Reading a nanobody's interface with the cell division protein BolA, one step at a time

We begin with the two sequences. The target is the gammaproteobacterial cell division protein BolA, or possibly one domain of it.

Target sequence: METNQVETLLKDALSLDEIIVKANGSHYEVIAVGTCFDGLRRLKREQLIYGPLMDTIKDGTIHAVSIRAFTPDEWQKERKFILPQ

The binder is a nanobody, a single antibody domain that reaches its target through three loops, CDR1, CDR2 and CDR3.

Starting binder sequence: QVQLVESGGGLVQAGDSLRLSCAASGRTDDDYIMGWFRQALGKEREFVAVIFSFIGSPYYTDSVKGRFTISRDNAKNTVYLQMNSLKPEDTAVYYCARLKLSYFDFDNLENNVDYWGQGTQVTVSS

The predicted pose of the binder on its target:
């Protein structure tokens, strides 16, 4: 599955300010930024991301997902430690 | 410290139904994932079902799809596995599990387990 297809699934389902998807075969890394994560603990944020992906997981296209979910305020602080400089 | 206690196992005939329960106690919170694994005699423990409780979404191994239903009662901190149309190949010890979501690998879900129950025996005779 192309990374832009994963991005589209998530953007269509969630109110995201930013999304970065990387793939290695059927293993995906998702970084998602949005106000939809305000007030949520990490496990609830991760479930929100799994929701739109569940059909793709069930059909075997996606085997593993690594999720990092940030509010916009959190992302402002963490961006430089996560993205290459 | 989390304790998981399974119940509802037993001896049944092929085609019968059973409902397993798993009560969670100790330090629990609403943001956890619960699931079921099983281990037949002489085999590796295998994934059966998990429920993403916040979004209400279940995920099953292929061999149980359409026959088993996982559900959760949030008020009781209890997860259920309704097993219909049981087959002799479903004979196993069934374990309740609590799973972490970081680095979730759907091919190796056992690696996500942080707490196991003691297990309940299900035996299906032909």
């Amino acid at each position: 599955m192309e990374t832009n297809q994963v991005e589209t699934l998530l953007k269509d389902a969630l109110s995201l300010d930013e999304i970065i998807v990387k793939a290695n075969g059927s293993h995906y890394e998702v970084i998602a930024v949005g106000t939809c994560f305000d007030g949520l603990r990490r496990l609830k944020r991760e479930q929100l991301i799994y929701g739109p992906l569940m059909d793709t997981i069930k059909d075997g296209t996606i085997h593993a997902v690594s999720i990092r979910a940030f509010t916009p305020d959190e992302w402002q602080k963490e961006r430089k430690f996560i993205l290459p400089q | 410290q989390v304790q998981l206690v399974e119940s509802g196992g037993g001896l049944v005939q092929a085609g019968d139904s059973l409902r397993l329960s798993c009560a969670a106690s100790g330090r629990t919170d609403d943001d956890y994932i619960m699931g079921w694994f099983r281990q037949a005699l002489g085999k590796e423990r295998e994934f059966v079902a998990v429920i993403f409780s916040f979004i209400g979404s279940p995920y099953y191994t292929d061999s149980v799809k359409g026959r088993f239903t996982i559900s959760r009662d949030n008020a009781k901190n209890t997860v259920y596995l309704q097993m219909n149309s049981l087959k002799p190949e479903d004979t196993a010890v069934y374990y309740c599990a609590r799973l972490k979501l970081s680095y979730f690998d759907f091919d190796n879900l056992e690696n996500n387990v942080d707490y196991w129950g003691q297990g309940t025996q299900v035996t299906v005779s032909s």

Both chains are numbered sequentially from their first residue, not by an antibody scheme. Every structure and every binding outcome discussed here comes out of a model; none has been measured at the bench.

Now the site. On the target, most of it is helical: L43, K44, E46, Q47, L48, Y50, G51, M54, I57 and K58. Strand residues H27, A64 and V65 join in, as do S26, L40, R41 and H63 from loops. So the binder meets a greasy surface (L40, L43, L48, Y50, M54, I57), positive charges (R41, K44, K58) and a polar residue, Q47, in the middle.

In the starting model, binder D29 and D31 in CDR1 face the positive side. F52, F54, I55 and Y59 in CDR2 cover the helices. In CDR3, L101, F104 and F106 reach Y50, while the backbones of F104 and F106 pair with target V65 and H63. Each step below swaps one or more binder residues in the best design so far, and a swap is carried forward only if the prediction improves.

Q: Take I55 in CDR2 and trim it slightly, I55->V. Is that favourable or unfavourable for binding?

A: Unfavourable, and by a large margin, in the prediction. The best design so far stays as it is. I55 rests on target Q47 and L48, and its backbone hydrogen-bonds to Q47. With V55 the model finds no placement it trusts, so the new contacts can't be read. Valine is only slightly smaller and just as greasy, so the contacts don't explain so big a drop.

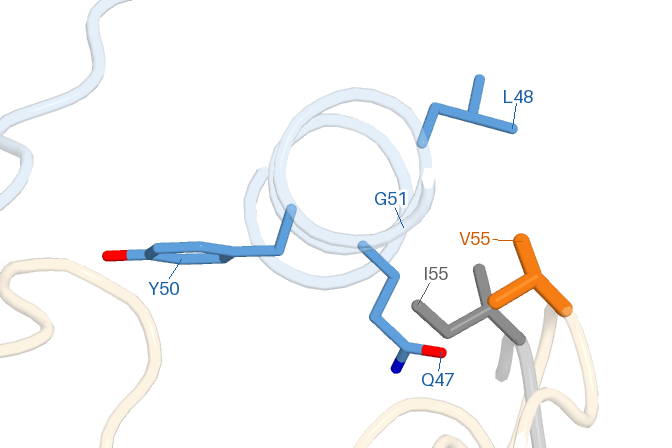
Close-up of I55->V, with the old side chain gray, the new one orange and target residues Q47, L48, Y50 and G51 blue. Here and below, any dashes link polar atoms that lie close in one sampled model; the description keeps to bonds found in a majority of the models.

Q: Now three swaps together: D31->W in CDR1, and S53->H and P58->V in CDR2. Someone claims they would impair recognition of the target. True?

A: True; recognition is predicted to be impaired, and the trio is dropped. Before, D31 lies against R41, L43 and K44, the backbone of S53 hydrogen-bonds to Q47, and P58 only grazes K58. Afterwards the model commits to no clear arrangement. One possible reason is that W31 gives up a negative charge beside two positive residues, but the three swaps can't be separated.

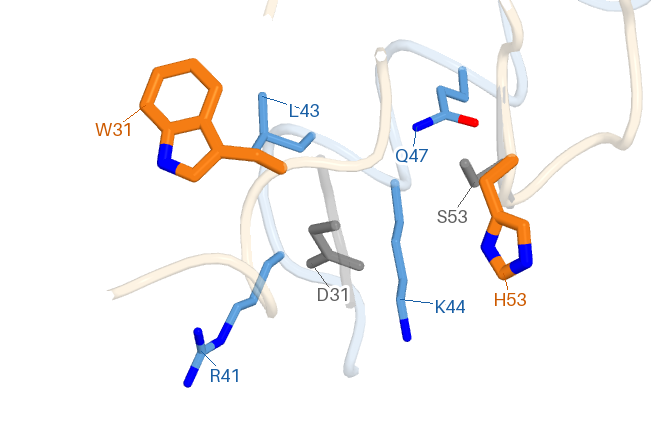
Close-up of D31->W and S53->H, with target residues R41, L43, K44 and Q47.

Q: Another trio: D29->G in CDR1, F54->Y in CDR2 and F106->L in CDR3. Does it sacrifice binding strength?

A: Yes, predicted strength is sacrificed, and nothing is carried forward. D29 forms a salt bridge with R41, F54 sits among L40, K44, Q47 and L48, and F106 covers Y50, I57 and H63. The new model is too uncertain to show what replaces these. Glycine can't keep the salt bridge, and leucine lacks the ring of F106, yet the blame can't be assigned from this step alone.

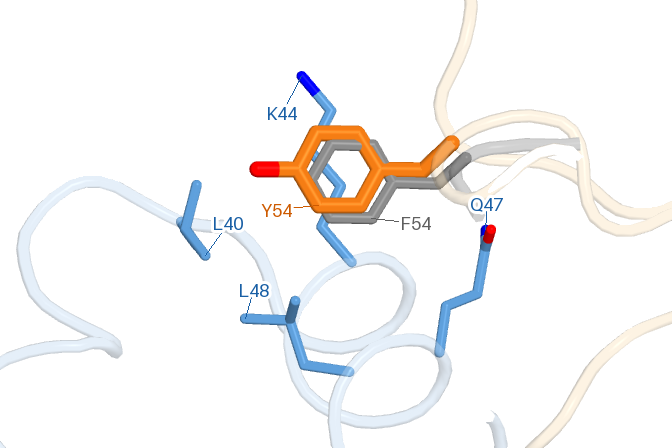
Close-up of F54->Y, one of the three swaps, with target residues L40, K44, Q47 and L48.

Q: One swap in CDR3: L101->M. In what direction, if any, does it move binding?

A: No direction; predicted binding stays put, and L101 remains. Both side chains lie against L43, E46 and Y50. The backbone hydrogen bond from residue 101 to Y50 disappears from the model, at no visible cost. Presumably methionine, also greasy and similar in size, fills the same space well enough.

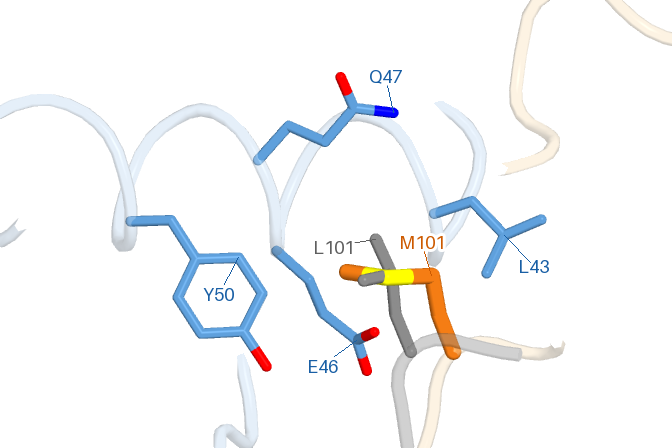
Close-up of L101->M, with target residues L43, E46, Q47 and Y50.

Q: Back to CDR2, with a charge this time: F54->E. Is this a neutral change as far as binding goes?

A: No, it is predicted to be detrimental, so F54 stays. The phenylalanine nestles among L40, K44, Q47 and L48, and its backbone bonds to Q47. For E54 the model offers no dependable contacts. K44 might welcome an acid, but the likelier lesson is that a charged side chain is a poor replacement for a greasy ring beside two leucines.

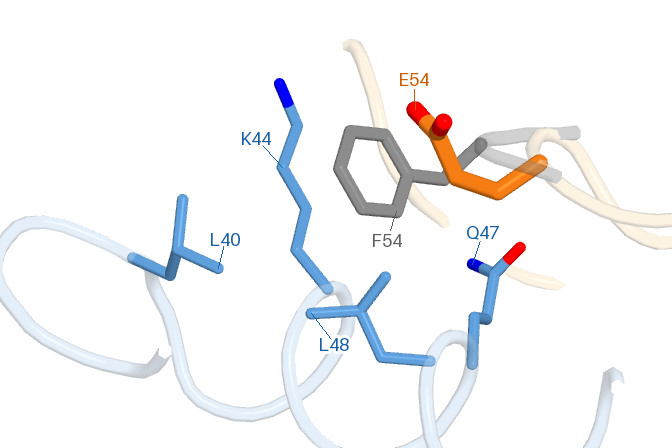
Close-up of F54->E, with target residues L40, K44, Q47 and L48.

Q: Same position, gentler swap: F54->Y, now on its own. Is the binder improved?

A: It appears not; the prediction is that nothing changes, and F54 is retained. Y54 keeps every contact listed for F54: L40, K44, Q47 and L48, plus the backbone hydrogen bond to Q47. The ring is preserved, and the added hydroxyl seems to neither help nor hurt. That also makes F54->Y an unlikely sole culprit in the earlier trio.

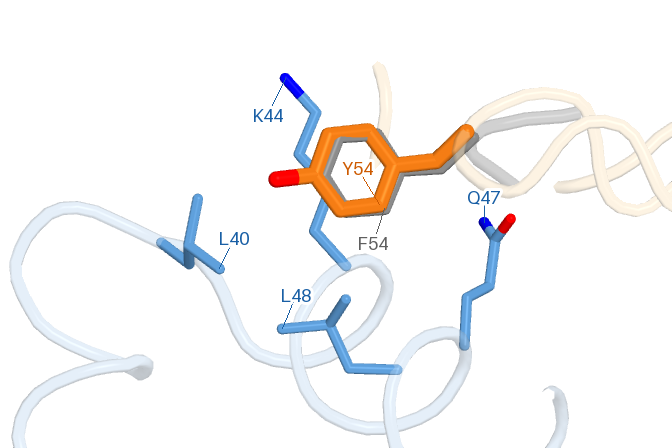
Close-up of F54->Y made alone, with target residues L40, K44, Q47 and L48.

Q: Three small swaps: S57->A in CDR2, with L101->V and S102->T in CDR3. Favourable or unfavourable?

A: Neither; the prediction is neutral, and none is adopted. A57 grazes M54 just as S57 does. V101 keeps L43 but loses E46, Y50 and the backbone hydrogen bond to Y50. T102 brushes S66 and I67 as well as R42 and E46. Perhaps the slight extra reach of T102 offsets what the shorter V101 gives up, though the step can't prove it.

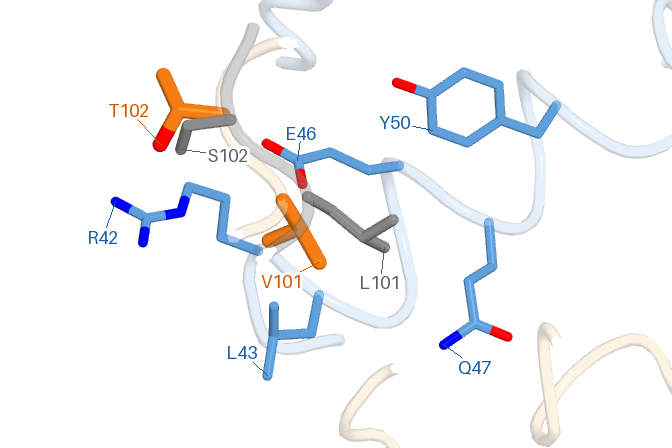
Close-up of L101->V and S102->T, with target residues R42, L43, E46, Q47 and Y50.

Q: One swap in each loop: D31->G in CDR1, I55->L in CDR2 and D107->L in CDR3. The claim is that they impair recognition. True?

A: True, and the predicted impairment is large. All three are rejected. D31 lies against R41, L43 and K44; I55 covers Q47 and L48; D107 hydrogen-bonds to H63. The new model gives no reliable view of the interface. Two acids vanish near positive or polar target residues, which may contribute, but no single swap can be blamed.

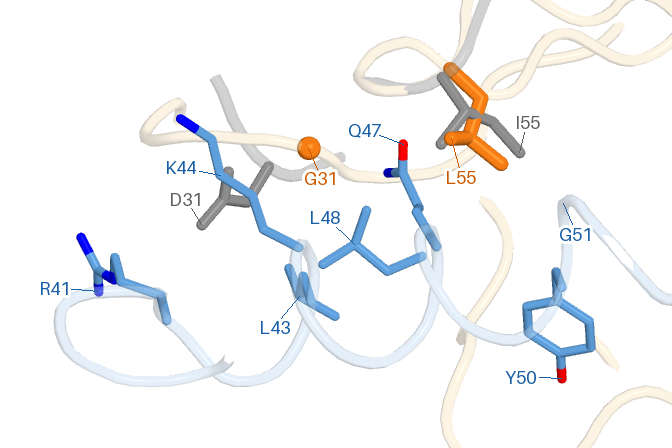
Close-up of I55->L and D31->G, with target residues R41, L43, K44, Q47, L48, Y50 and G51.

Q: F54 again, this time greasy but without a ring: F54->I. Does it sacrifice binding strength?

A: Yes, predicted strength is sacrificed, and F54 stays once more. The old ring touches L40, K44, Q47 and L48; the new contacts are too uncertain to read. Set I54 beside Y54, which holds level, and the inference is that this pocket wants an aromatic ring, not just any greasy side chain.

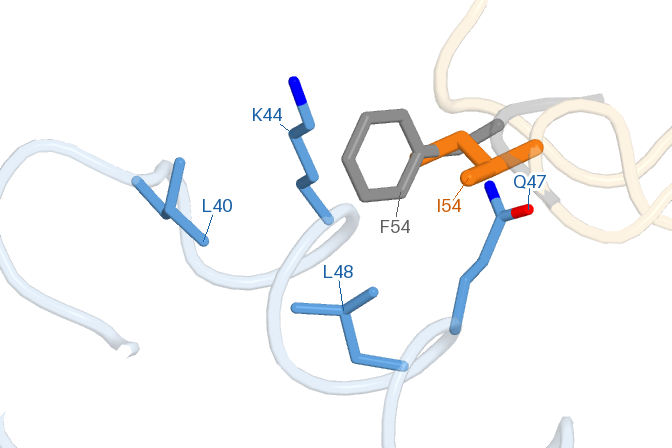
Close-up of F54->I, with target residues L40, K44, Q47 and L48.

Q: In CDR3, cut a large side chain down to a stub: Y103->A. Which way does binding move?

A: No direction; it is predicted to stay put, and Y103 is kept. Y103 rests on S66, and so does A103. The inference is that the tyrosine ring adds little here.

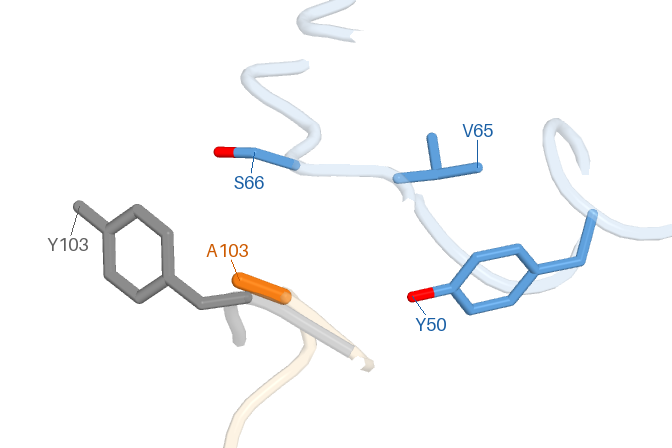
Close-up of Y103->A, with target residues Y50, V65 and S66.

Q: Three bigger swaps: I55->R and S57->Y in CDR2, and F106->R in CDR3. Is the set neutral?

A: Yes, neutral by prediction, so it is not carried forward. But the binder settles differently on the target. R55 has no lasting contact, and F52 and S53 lose theirs with Q47. In return, Y57 covers M54 and K58, F54 gives up L40 for Y50 and M54, and Y32 reaches L43. The side chain of R106 hydrogen-bonds to the backbone of I57, while its own backbone still pairs with H63. Gains and losses seem to cancel.

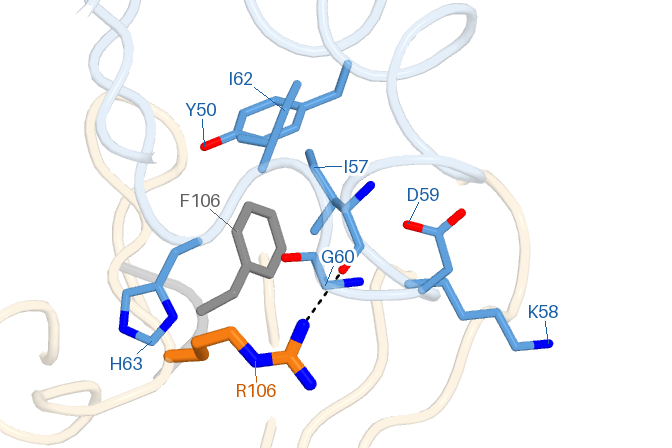
Close-up of F106->R, with target residues Y50, I57, K58, D59, G60, I62 and H63.

Q: Remove one negative charge from CDR1: D29->Q. Is the binder improved?

A: It appears not; predicted binding is unchanged, and D29 remains. The salt bridge between D29 and R41 goes, and Q29 merely brushes R41. Since nothing is lost overall, that salt bridge probably contributes little by itself.

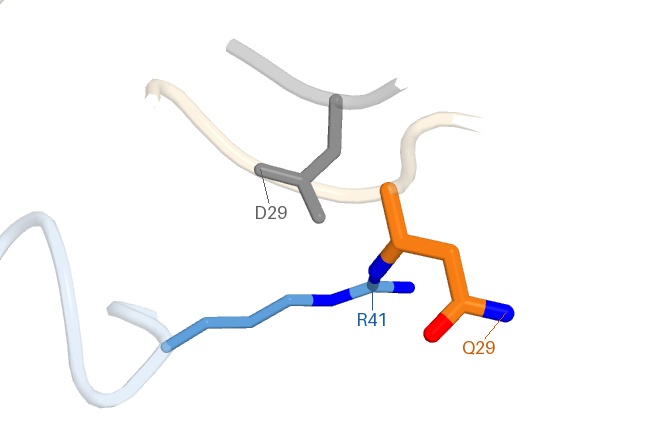
Close-up of D29->Q, with the old binder laid onto the new pose and target residue R41 shown.

Q: One swap per loop: T28->D in CDR1, P58->T in CDR2 and D107->R in CDR3. Favourable or unfavourable?

A: Favourable, by prediction, and all three are carried forward. T28 has no lasting contact, whereas D28 makes a salt bridge with R41, taking over from D29. The backbone of T58 hydrogen-bonds to K58, which P58 only grazes. R107 still lies against H63 but loses the hydrogen bond D107 had. The new contacts at 28 and 58 are plausible sources of the gain, but the credit stays shared.

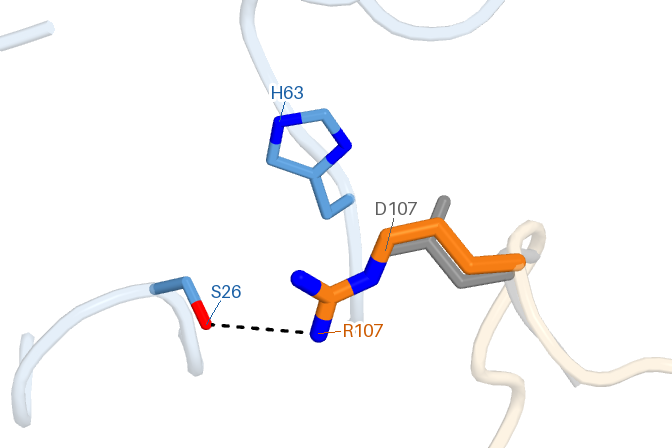
Close-up of D107->R, with target residues S26 and H63.

Q: From this new best design so far, try Y32->W in CDR1 with S102->R and Y103->K in CDR3. Would they impair recognition?

A: They would; the prediction is worse binding, and all three are discarded. W32 grazes Q47 instead of L43, and R102 only skims Y50 and V65. Y103 lies against H27, A64 and S66, but K103 keeps just A64. F106 also loses Y50. The backbone of D31 gains a hydrogen bond to Q47, evidently not enough. Two added positive charges that find no acidic partner may be part of the problem.

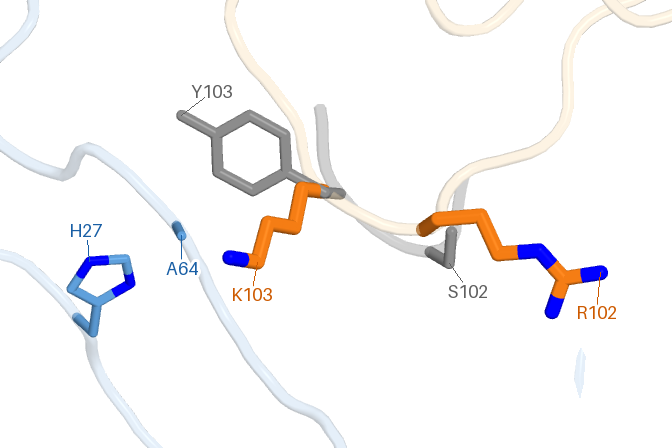
Close-up of Y103->K and S102->R, with the old binder laid onto the new pose and target residues H27 and A64 shown.

Q: In CDR2, replace a ring with a branched chain: F52->I. Does it sacrifice binding strength?

A: Yes, predicted strength is sacrificed, and F52 stays. F52 spans Q47, Y50 and M54; I52 holds only Q47. The backbone hydrogen bond from S53 to Q47 goes too. D29 regains its salt bridge with R41 and L101 reaches Q47, without making up the difference. The likely reason is size: isoleucine is too small to cover what the ring covers.

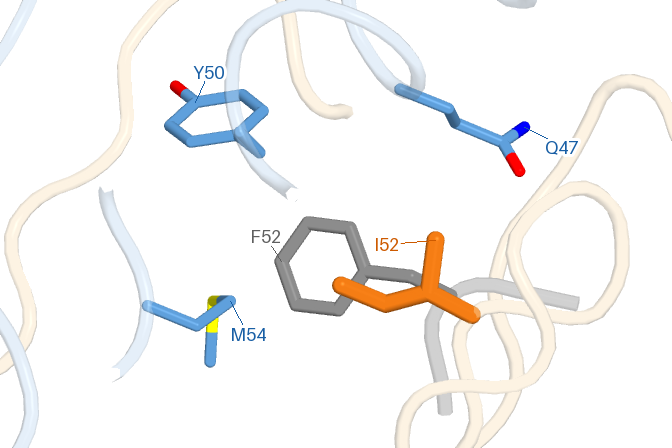
Close-up of F52->I, with target residues Q47, Y50 and M54.

Q: In CDR3, a similar kind of swap: F104->L. In what direction does binding move?

A: Upward, by prediction, and L104 is carried forward. Like F104, it lies against Y50 and pairs backbone to backbone with V65. Its backbone also gains a hydrogen bond to Y50, and nearby L101 now touches Q47. Leucine's smaller bulk may let this stretch sit better, though the contact changes are modest.

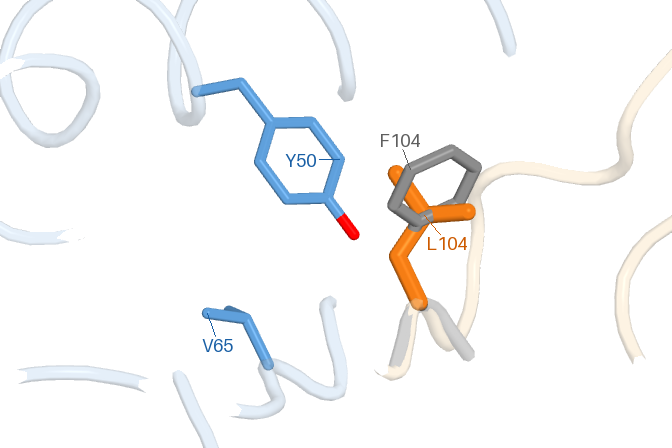
Close-up of F104->L, with target residues Y50 and V65.

Q: Return to CDR1 and trade an acid for a ring: D29->F. Is it neutral?

A: No, it is predicted to be beneficial, and F29 is carried forward. D29 touches R41 and shares a salt bridge with it; F29 has no lasting contact with the target at all. The gains are next door: D28 takes the salt bridge with R41, and D30 forms one with K44 plus a backbone hydrogen bond to Q47. D31 loses its contact with K44. The benefit therefore looks indirect, passed through neighbouring acids.

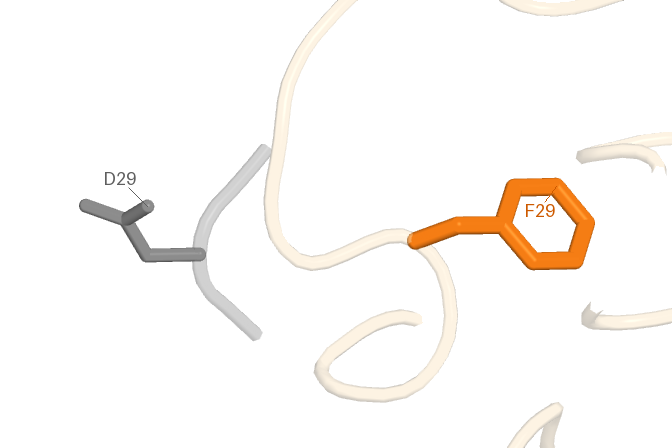
Close-up of D29->F, with the old binder laid onto the new pose and no target residue near enough to be drawn.

Q: Put the starting residue back at one CDR3 position: R107->D. Is the binder improved?

A: It appears not; the prediction is no change, and R107 stays. R107 hydrogen-bonds to H27 and H63, while D107 keeps only H63. F54 also loses L40, and Y59 loses M54. That these losses cost nothing overall isn't explained by the contacts; either residue seems acceptable beside H63.

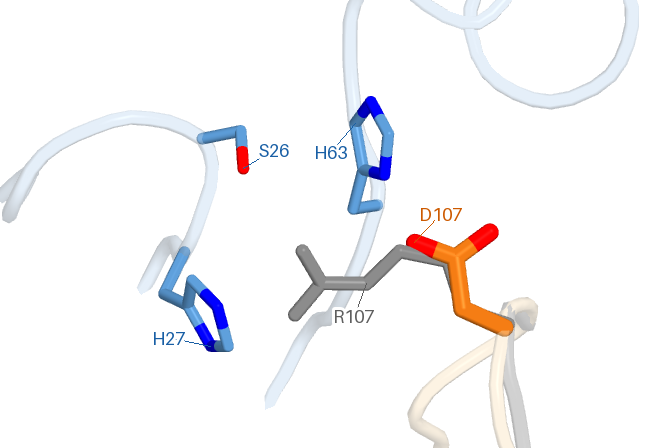
Close-up of R107->D, with target residues S26, H27 and H63.

Q: Three swaps together: D30->Y in CDR1, with L104->Y and D105->Q in CDR3. Favourable or unfavourable?

A: Unfavourable, and predicted to be far worse, so none is kept. Y30 still touches K44 and keeps the backbone hydrogen bond to Q47, but the salt bridge with K44 is gone. Y104 and Q105 keep their predecessors' contacts with Y50, V65 and A64. Nearby, L101 loses L43 and Q47, and Y59 loses I57, while K100 gains L43. The lost charge pairing is one plausible cause, but the swaps can't be untangled.

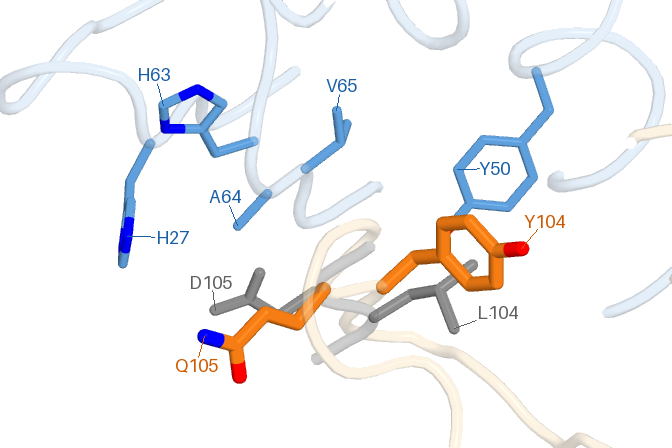
Close-up of L104->Y and D105->Q, with target residues H27, Y50, H63, A64 and V65.

The best design overall is therefore the one carrying T28->D, D29->F, P58->T, F104->L and D107->R. It is predicted to bind far better than the start, though its modelled interface is only moderately confident.

Final binder sequence: QVQLVESGGGLVQAGDSLRLSCAASGRDFDDYIMGWFRQALGKEREFVAVIFSFIGSTYYTDSVKGRFTISRDNAKNTVYLQMNSLKPEDTAVYYCARLKLSYLDFRNLENNVDYWGQGTQVTVSS

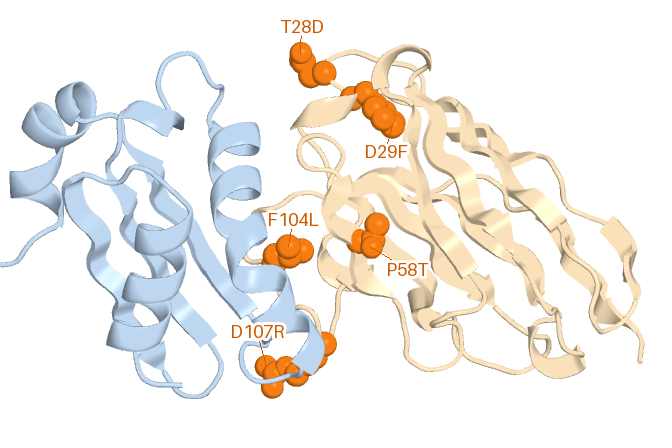
The whole final complex, with the target pale blue, the binder pale orange and the side chains that differ from the start shown as orange spheres.

So what does this target want from a binder? The predictions favor acids in CDR1 facing R41 and K44. In the final model D28, D30 and D31 all make salt bridges there, but position 29 need not be acidic: Q29 holds level and F29 helps. Swaps that remove the acid at 30 or 31 appear only in groups that do worse, so keeping those acids is sensible rather than proven.

In CDR2, the predictions favor aromatic rings at two positions. At 54, tyrosine matches phenylalanine, while isoleucine and glutamate do worse. At 52, isoleucine loses contact with Y50 and M54, and binding suffers. Isoleucine at 55 is best left alone: even valine is far worse, although arginine is tolerated within a group that shifts the whole binder.

In CDR3, a greasy residue at 101 suits L43 and Y50, and methionine serves as well as leucine. Leucine at 104 is favored over phenylalanine, with the backbone pairing to V65 preserved. Position 107 accepts arginine or aspartate beside H63, while leucine there appears only in a group that fails badly. Position 103 needs no large side chain, since alanine is enough.

What to avoid, then, is charge or lost ring at 54, a smaller side chain at 52, and casual trimming at 55. Be wary, too, of adding positive charge at 102 and 103, where the one group that tries it is predicted to bind worse.